# Substitutions in a minibinder against a YbaK domain protein

The target is a YbaK/aminoacyl-tRNA synthetase-associated domain-containing protein from Rhodospirillales.

Target sequence: MPEAFYRLKAFLSERGTAFRLTEHAPEGRTDLASALRGHALADSAKSMVVQVRTPGQADRYFLAVVPGHRRVDFKRIEQITGGKKASLAPAQLAGELTGCVMGAVPPFSFHPDLTPLVDPDLFDRAQVVFNAARLECSIWLAGSDFAALAKPHAAAIAEAELVPA

Starting binder: MDKELFKKYFKRLIKYAEENPKMSSEEILKEFLKEEREEREEAKKLFPEYLYYLYMGADGPGGVSVEKVLEAIDDED

Modelled complex:
């Protein structure tokens, strides 16, 4: 079994966070996984590893977390981090930093070089659901519990909705 | 990895996925490969990378855009 699965469960248990664990057909795409699990796409936490480069400095890595129906705003990540160019990390490096098969990355980082950036659109939901470091396994958190864990890493990194006010 | 070959197949793969929105990422790749008889062997070698970017949401409403994927591929060393 992947070590990341047990690290995630230990992380939640150590903090007294109640969680529900469910099994399903393997799926790494957030919209399809949400359909399998039976909840709104907006209640999914979508995680990806973003590389931020600045000439003359070492590359930095961030775990970008947005609701499953929204895209990551890479320019906003550049602004927040002070970096020159934000892009997806290469697949192999993303796997190394997360300890997870791609598609299964939970919205928490256990690597000192991988800093979370969590969009606050996830903080006001009744529930937050995500793959538990396995393509066939998911965790359900009460939204208030997810928000409490994620607020120290709050960053408005989702693309603005295009519908005019 | 052959960046130009990856981008050639990825653009076609995304178009195929958009036309088949109920298919899983694995099903999309398997069906796509059936249609690529001449370059099927090369496409198979790129299967893990295609899954990675499909999982990042390139063919759906969230995650990352196709354009950002193509930039990431161009920037790999």
């Amino acid at each position: 079994m992947p070590e990341a699965f047990y690290r995630l469960k230990a992380f939640l248990s150590e903090r007294g966070t109640a969680f529900r664990l469910t099994e399903h057909a393997p799926e790494g795409r957030t919209d399809l996984a949400s359909a399998l699990r039976g909840h709104a796409l907006a209640d999914s936490a979508k995680s990806m590893v973003v590389q931020v480069r600045t000439p003359g400095q070492a590359d930095r890595y961030f775990l970008a977390v947005v609701p499953g129906h929204r895209r990551v705003d890479f320019k906003r990540i550049e602004q927040i981090t002070g970096g020159k160019k934000a892009s997806l990390a290469p697949a192999q490096l993303a796997g190394e930093l997360t300890g997870c098969v791609m598609g299964a990355v939970p919205p928490f980082s256990f690597h000192p070089d991988l800093t979370p950036l969590v969009d606050p659109d996830l903080f006001d939901r009744a529930q937050v659901v995500f793959n538990a470091a396995r393509l066939e396994c998911s965790i359900w958190l009460a939204g208030s519990d997810f928000a409490a864990l994620a607020k120290p890493h709050a960053a408005a990194i989702a693309e603005a909705e295009l519908v005019p006010a | 990895m052959d960046k130009e070959l990856f981008k050639k197949y990825f653009k076609r793969l995304i178009k195929y996925a958009e036309e088949n929105p109920k298919m899983s990422s694995e099903e999309i790749l398997k069906e796509f490969l059936k249609e690529e008889r001449e370059e099927r062997e090369e496409a198979k070698k790129l299967f893990p990378e295609y899954l990675y970017y499909l999982y990042m949401g390139a063919d759906g409403p969230g995650g990352v855009s196709v354009e950002k994927v193509l930039e990431a591929i161009d920037d790999e060393d």

Nothing here is measured: every structure and every effect on binding is a model's prediction.

## 1. Gly57Ala and Asp59His

This pair of binder substitutions is predicted to be harmless, with no real gain. In the loop after helix 4, Asp59 forms a salt bridge with target Arg29, whereas histidine only packs against it. The binder's backbone hydrogen bonds from positions 57, 60 and 62 to target Arg71 disappear. New contacts, including binder Tyr52 against target Ala94, may compensate. The starting design remains the running best.

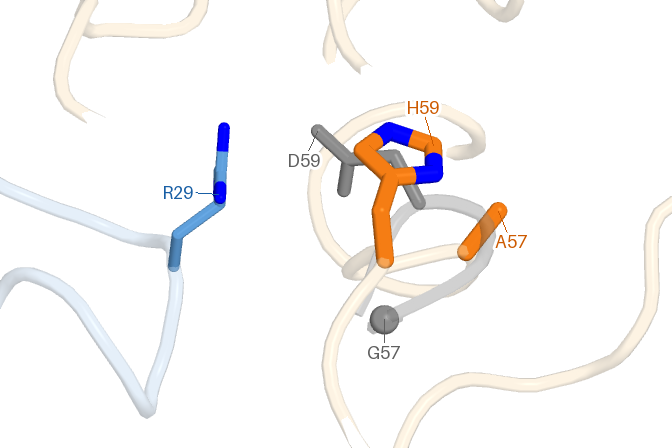
Asp59His and Gly57Ala near target Arg29, with old side chains gray, new ones orange and target residues blue. Throughout, dashed lines are the polar contacts of just the one model drawn; the text counts only contacts that most of the models share.

## 2. Pro61Val and Val69Ile

Together these are predicted to be helpful, and both carry forward. Loop residue Pro61 only grazes the target, while valine packs against target His69 and makes a backbone hydrogen bond to Arg71, perhaps helped by the amide hydrogen that proline lacks. In helix 5, Ile69 just reaches target Leu88. The gain comes despite binder Asp59 losing its salt bridge, and cannot be assigned to either substitution alone.

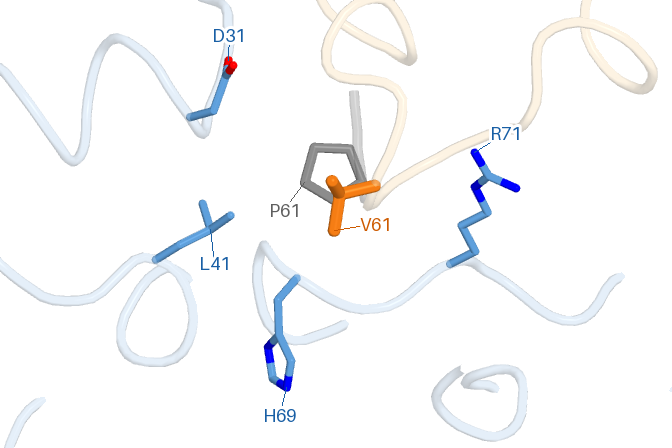
Pro61Val with target Asp31, Leu41, His69 and Arg71.

## 3. Met23Ile, Leu54Asn and Ala58Leu

This mutant is predicted to be severely damaging, and yields no reliable complex. In the running best, loop residue Met23 brushes target Leu32, while in helix 4 Leu54 brushes target Arg29 and Ala58 rests against it. Leucine may be too large at 58, or asparagine may destabilize the helix.

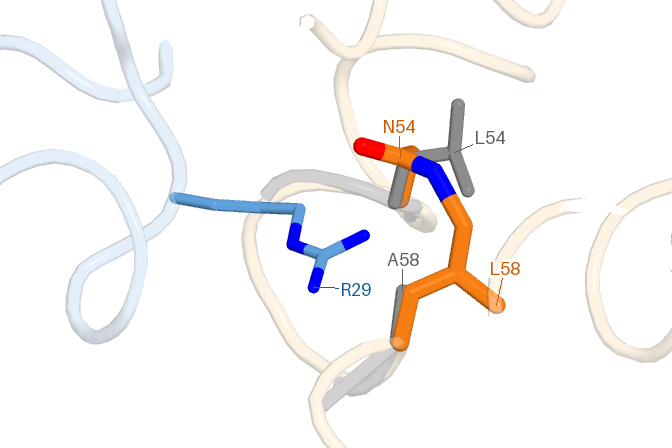
Ala58Leu and Leu54Asn beside target Arg29.

## 4. Ser24Asp, Met56Gln and Ala58Leu

The combination is predicted to be very harmful, leaving the binder's placement uncertain. Met56, in helix 4, normally lies against target Met48 and Leu88, a greasy patch that suits methionine. Aspartate at loop position 24 could put negative charge near target Glu27. Ala58Leu recurs, which makes it suspect without isolating it.

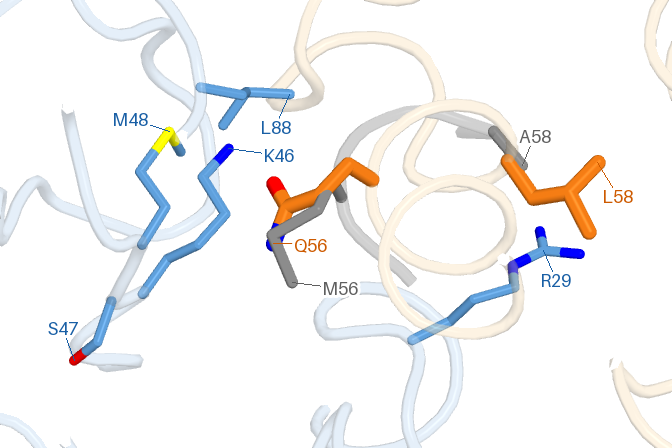
Met56Gln and Ala58Leu with target Arg29, Lys46, Met48 and Leu88.

## 5. Tyr52Asp and Met56Gln

These two are predicted to be highly damaging, with no dependable docking. Tyr52, in helix 4, covers target Leu88, Pro90, Ala91, Ala94 and Met102 and hydrogen-bonds to the backbone of Ala89. Making both 52 and 56 more polar plausibly strips too much hydrophobic cover from this face in the current arrangement.

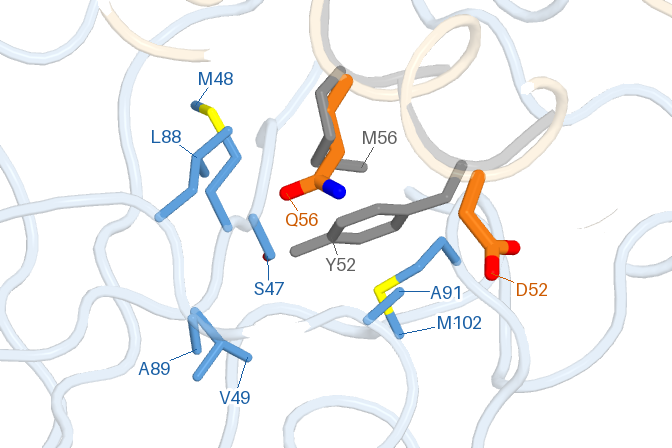
Tyr52Asp and Met56Gln with target Met48, Leu88, Ala89, Ala91 and Met102.

## 6. Tyr55Val, Lys68Trp and Glu76Val

A strongly harmful effect is predicted, and no convincing complex forms. Tyr55, in helix 4, spans target Gly28, Arg29, Met102, Gly103 and Leu135, a reach valine cannot match. Lys68 in helix 5 lies on target Phe74, and Glu76 in the terminal loop on target Pro90. Any of these disturbances could be responsible.

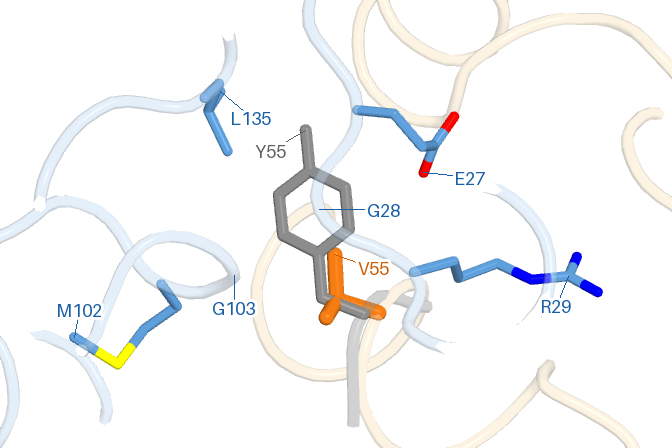
Tyr55Val with target Gly28, Arg29, Met102, Gly103 and Leu135.

## 7. Tyr55His and Asp75Ala

This pair is predicted to be badly damaging, again without a trustworthy binding mode. Histidine offers a smaller, more polar ring at 55, and alanine removes the salt bridge between helix 5 and target Lys85. Two separate parts of the interface change at once, so the cause is unclear.

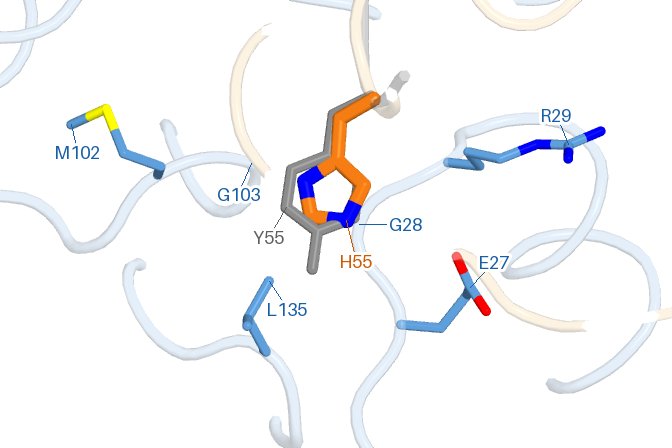
Tyr55His with target Gly28, Arg29, Met102, Gly103 and Leu135.

## 8. Pro21Leu and Leu54Tyr

The mutant is predicted to be very harmful and cannot be placed with confidence. Loop residue Pro21 only skims target Arg29 and Leu32, and Leu54 only skims Arg29. Such slight contacts do not explain the result, though the binder's own fold may be disturbed.

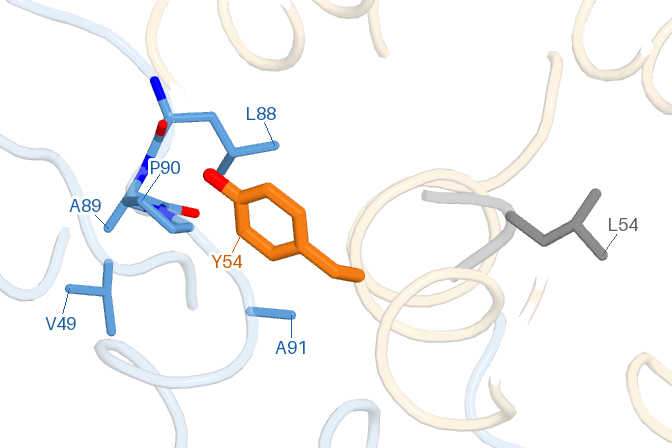
Leu54Tyr, laid onto the earlier design's pose, with target Val49, Leu88, Ala89, Pro90 and Ala91.

## 9. Tyr55His and Val61Ala

These substitutions are predicted to be tolerated, leaving the running best unchanged. His55 keeps only the packing against target Gly28, and Ala61 is barely in contact with target His69. A new salt bridge from binder Asp59 to target Lys46 may offset this. Since His55 is acceptable here, suspicion in mutant 7 shifts toward Asp75Ala.

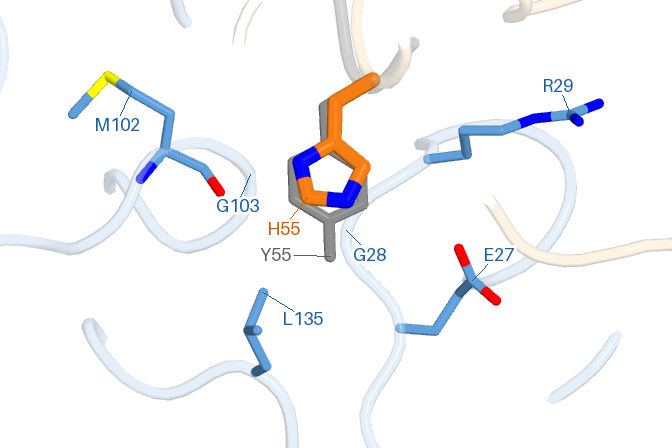
Tyr55His with target Glu27, Gly28, Arg29 and Met102.

## 10. Glu27Lys and Ile28Leu

This pair in helix 2 is predicted to be advantageous and joins the running best. Position 27 has no lasting target contact before or after, and either residue at 28 only grazes target Arg29. The contacts do not explain the gain, although leucine generally suits helices better than isoleucine.

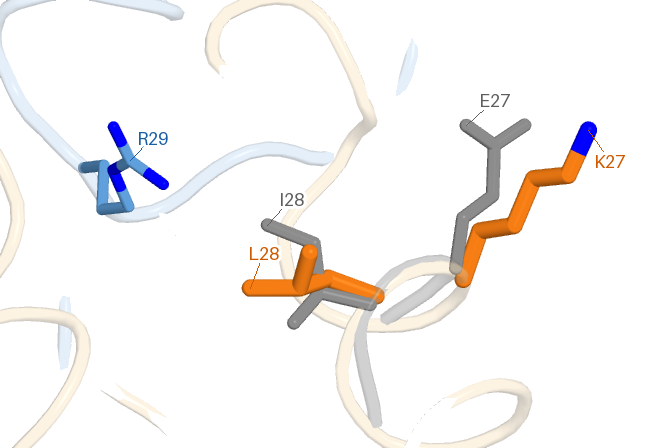
Ile28Leu and Glu27Lys near target Arg29.

## 11. Ser65Gln and Lys68Glu

Together these are predicted to be severely harmful. In the loop, Gln65 turns a glancing contact with target Arg71 into packing and hydrogen-bonds to the backbone of target Val72. Glu68 stays on target Phe74 and forms a salt bridge with Arg71, but sits close to target Glu159. That repulsion, along with the lost backbone hydrogen bond from binder Tyr55 to target Lys46, may outweigh the additions.

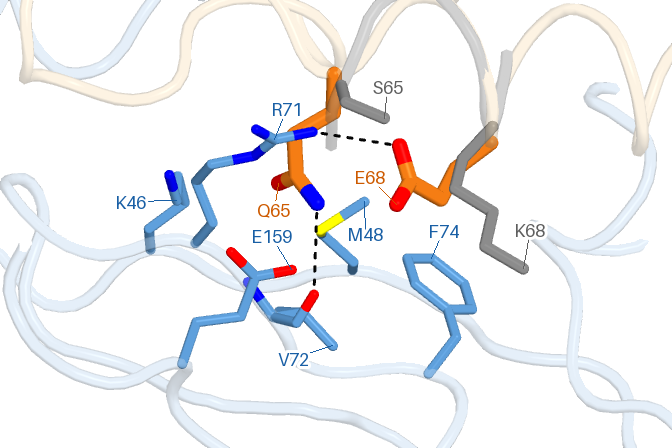
Lys68Glu and Ser65Gln with target Arg71, Val72, Phe74 and Glu159.

## 12. Lys22Val and Gly63Asp

These loop substitutions are predicted to be harmful. Position 22 brushes target Leu32 either way. Gly63 pairs backbone to backbone with target Arg70 and Val72, whereas aspartate trades this for packing on target Met48 and a salt bridge with Lys46. Binder Tyr52 also leaves target Leu88, Pro90 and Ala94. A side chain at 63 probably prevents the close approach that backbone pairing requires.

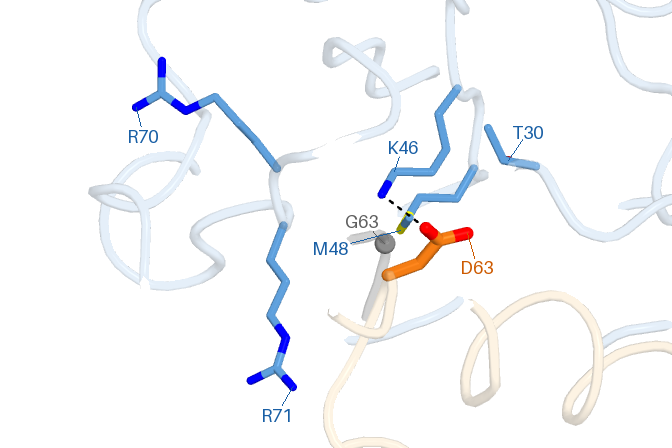
Gly63Asp with target Lys46, Met48, Arg70 and Arg71.

## 13. Phe47Asp, Met56Gln and Gly57Ala

This mutant is predicted to be helpful and becomes the running best. Loop position 47 makes no steady contact in either form, but helix 4 appears to shift. Gln56 leaves the Met48 and Leu88 patch, packs against target Gly28 and Met102, and hydrogen-bonds to the backbone of target Arg29. Ala57 now covers Leu88, and binder Tyr53 takes over Tyr52's contacts with target Ala89 and Pro90. This rearrangement may explain why glutamine fits here but not in mutants 4 and 5.

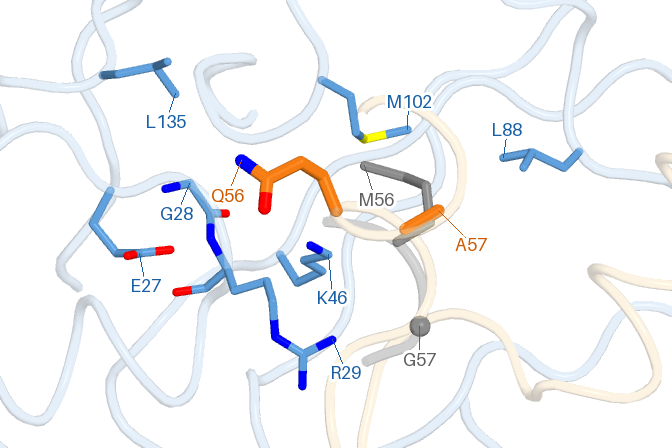
Met56Gln and Gly57Ala with target Gly28, Arg29, Lys46, Leu88 and Met102.

## 14. Tyr52Asp and Tyr55Leu

The pair is predicted to be advantageous, and both are kept. Tyr52 by now only grazes target Met102 and Leu135, and aspartate makes no steady contact. Leu55 preserves the packing on target Arg29, which gains hydrogen bonds from binder Met23 and Ser25. Unlike in mutant 5, Tyr52 is probably dispensable because Tyr53 has taken its place.

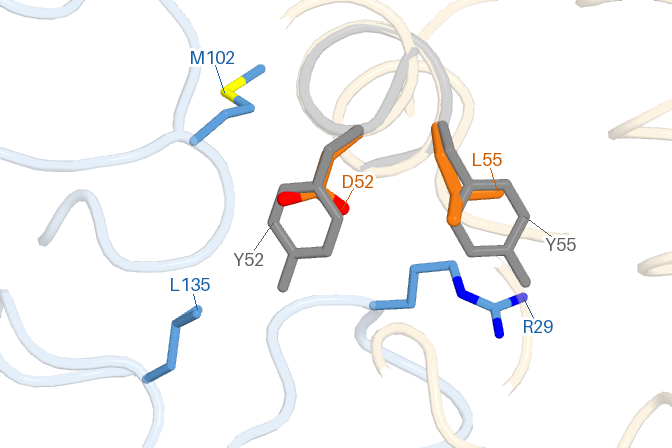
Tyr55Leu and Tyr52Asp with target Arg29, Met102 and Leu135.

## 15. Val61Pro and Ala72Val

These are predicted to be highly damaging and are not kept. Position 72, in helix 5, packs on target Leu88 either way. Pro61 contacts target Leu41 instead of His69, and binder Gly63 loses its backbone pairing with target Arg70. Proline may constrain the loop unfavorably, consistent with mutant 2, but valine could also strain helix 5.

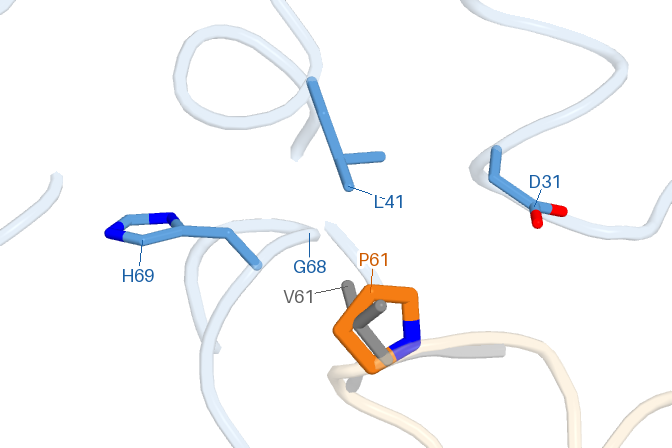
Val61Pro with target Asp31, Leu41, Gly68 and His69.

## What the target wants

The best design overall is mutant 14, predicted to be far better than the start, with a confidently modelled interface.

Final binder: MDKELFKKYFKRLIKYAEENPKMSSEKLLKEFLKEEREEREEAKKLDPEYLDYLLQAADGVGGVSVEKILEAIDDED

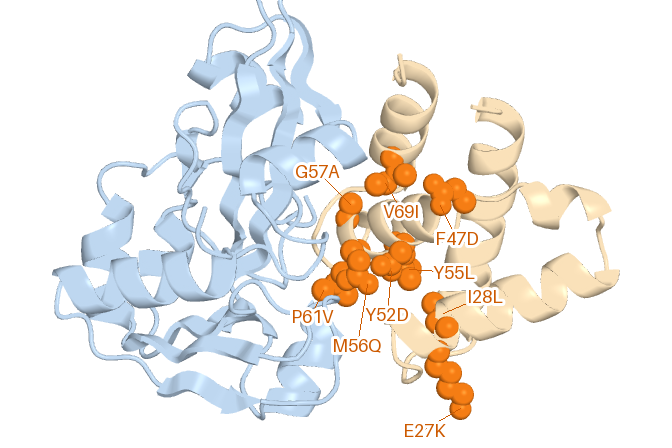
The final complex, with the target pale blue, the binder pale orange and side chains that differ from the start as orange spheres.

The predictions favor a tyrosine, finally binder Tyr53, lying across target Leu88, Pro90, Ala91, Ala94 and Met102 and hydrogen-bonding to the Ala89 backbone. Small alanines at binder positions 57 and 72 also cover Leu88. Around target Arg29, they favor hydrophobic packing from binder Leu55 and hydrogen bonds from Ser25 and Gln56.

In the binder's loop, they favor valine at 61 against target His69, glycine at 63 for backbone pairing with Arg70 and Val72, and Val64 on Met48 and Phe74. Binder Lys68 also lies on Phe74, while Asp59 and Asp75 complement target Lys46 and Lys85.

The changes to avoid, all inferred from combined substitutions, are bulk at binder position 58, proline at 61, a side chain at 63, an acid at 68 and loss of the acid at 75. Polar residues at 52 and 56 appear acceptable only when neighbors take over their hydrophobic contacts.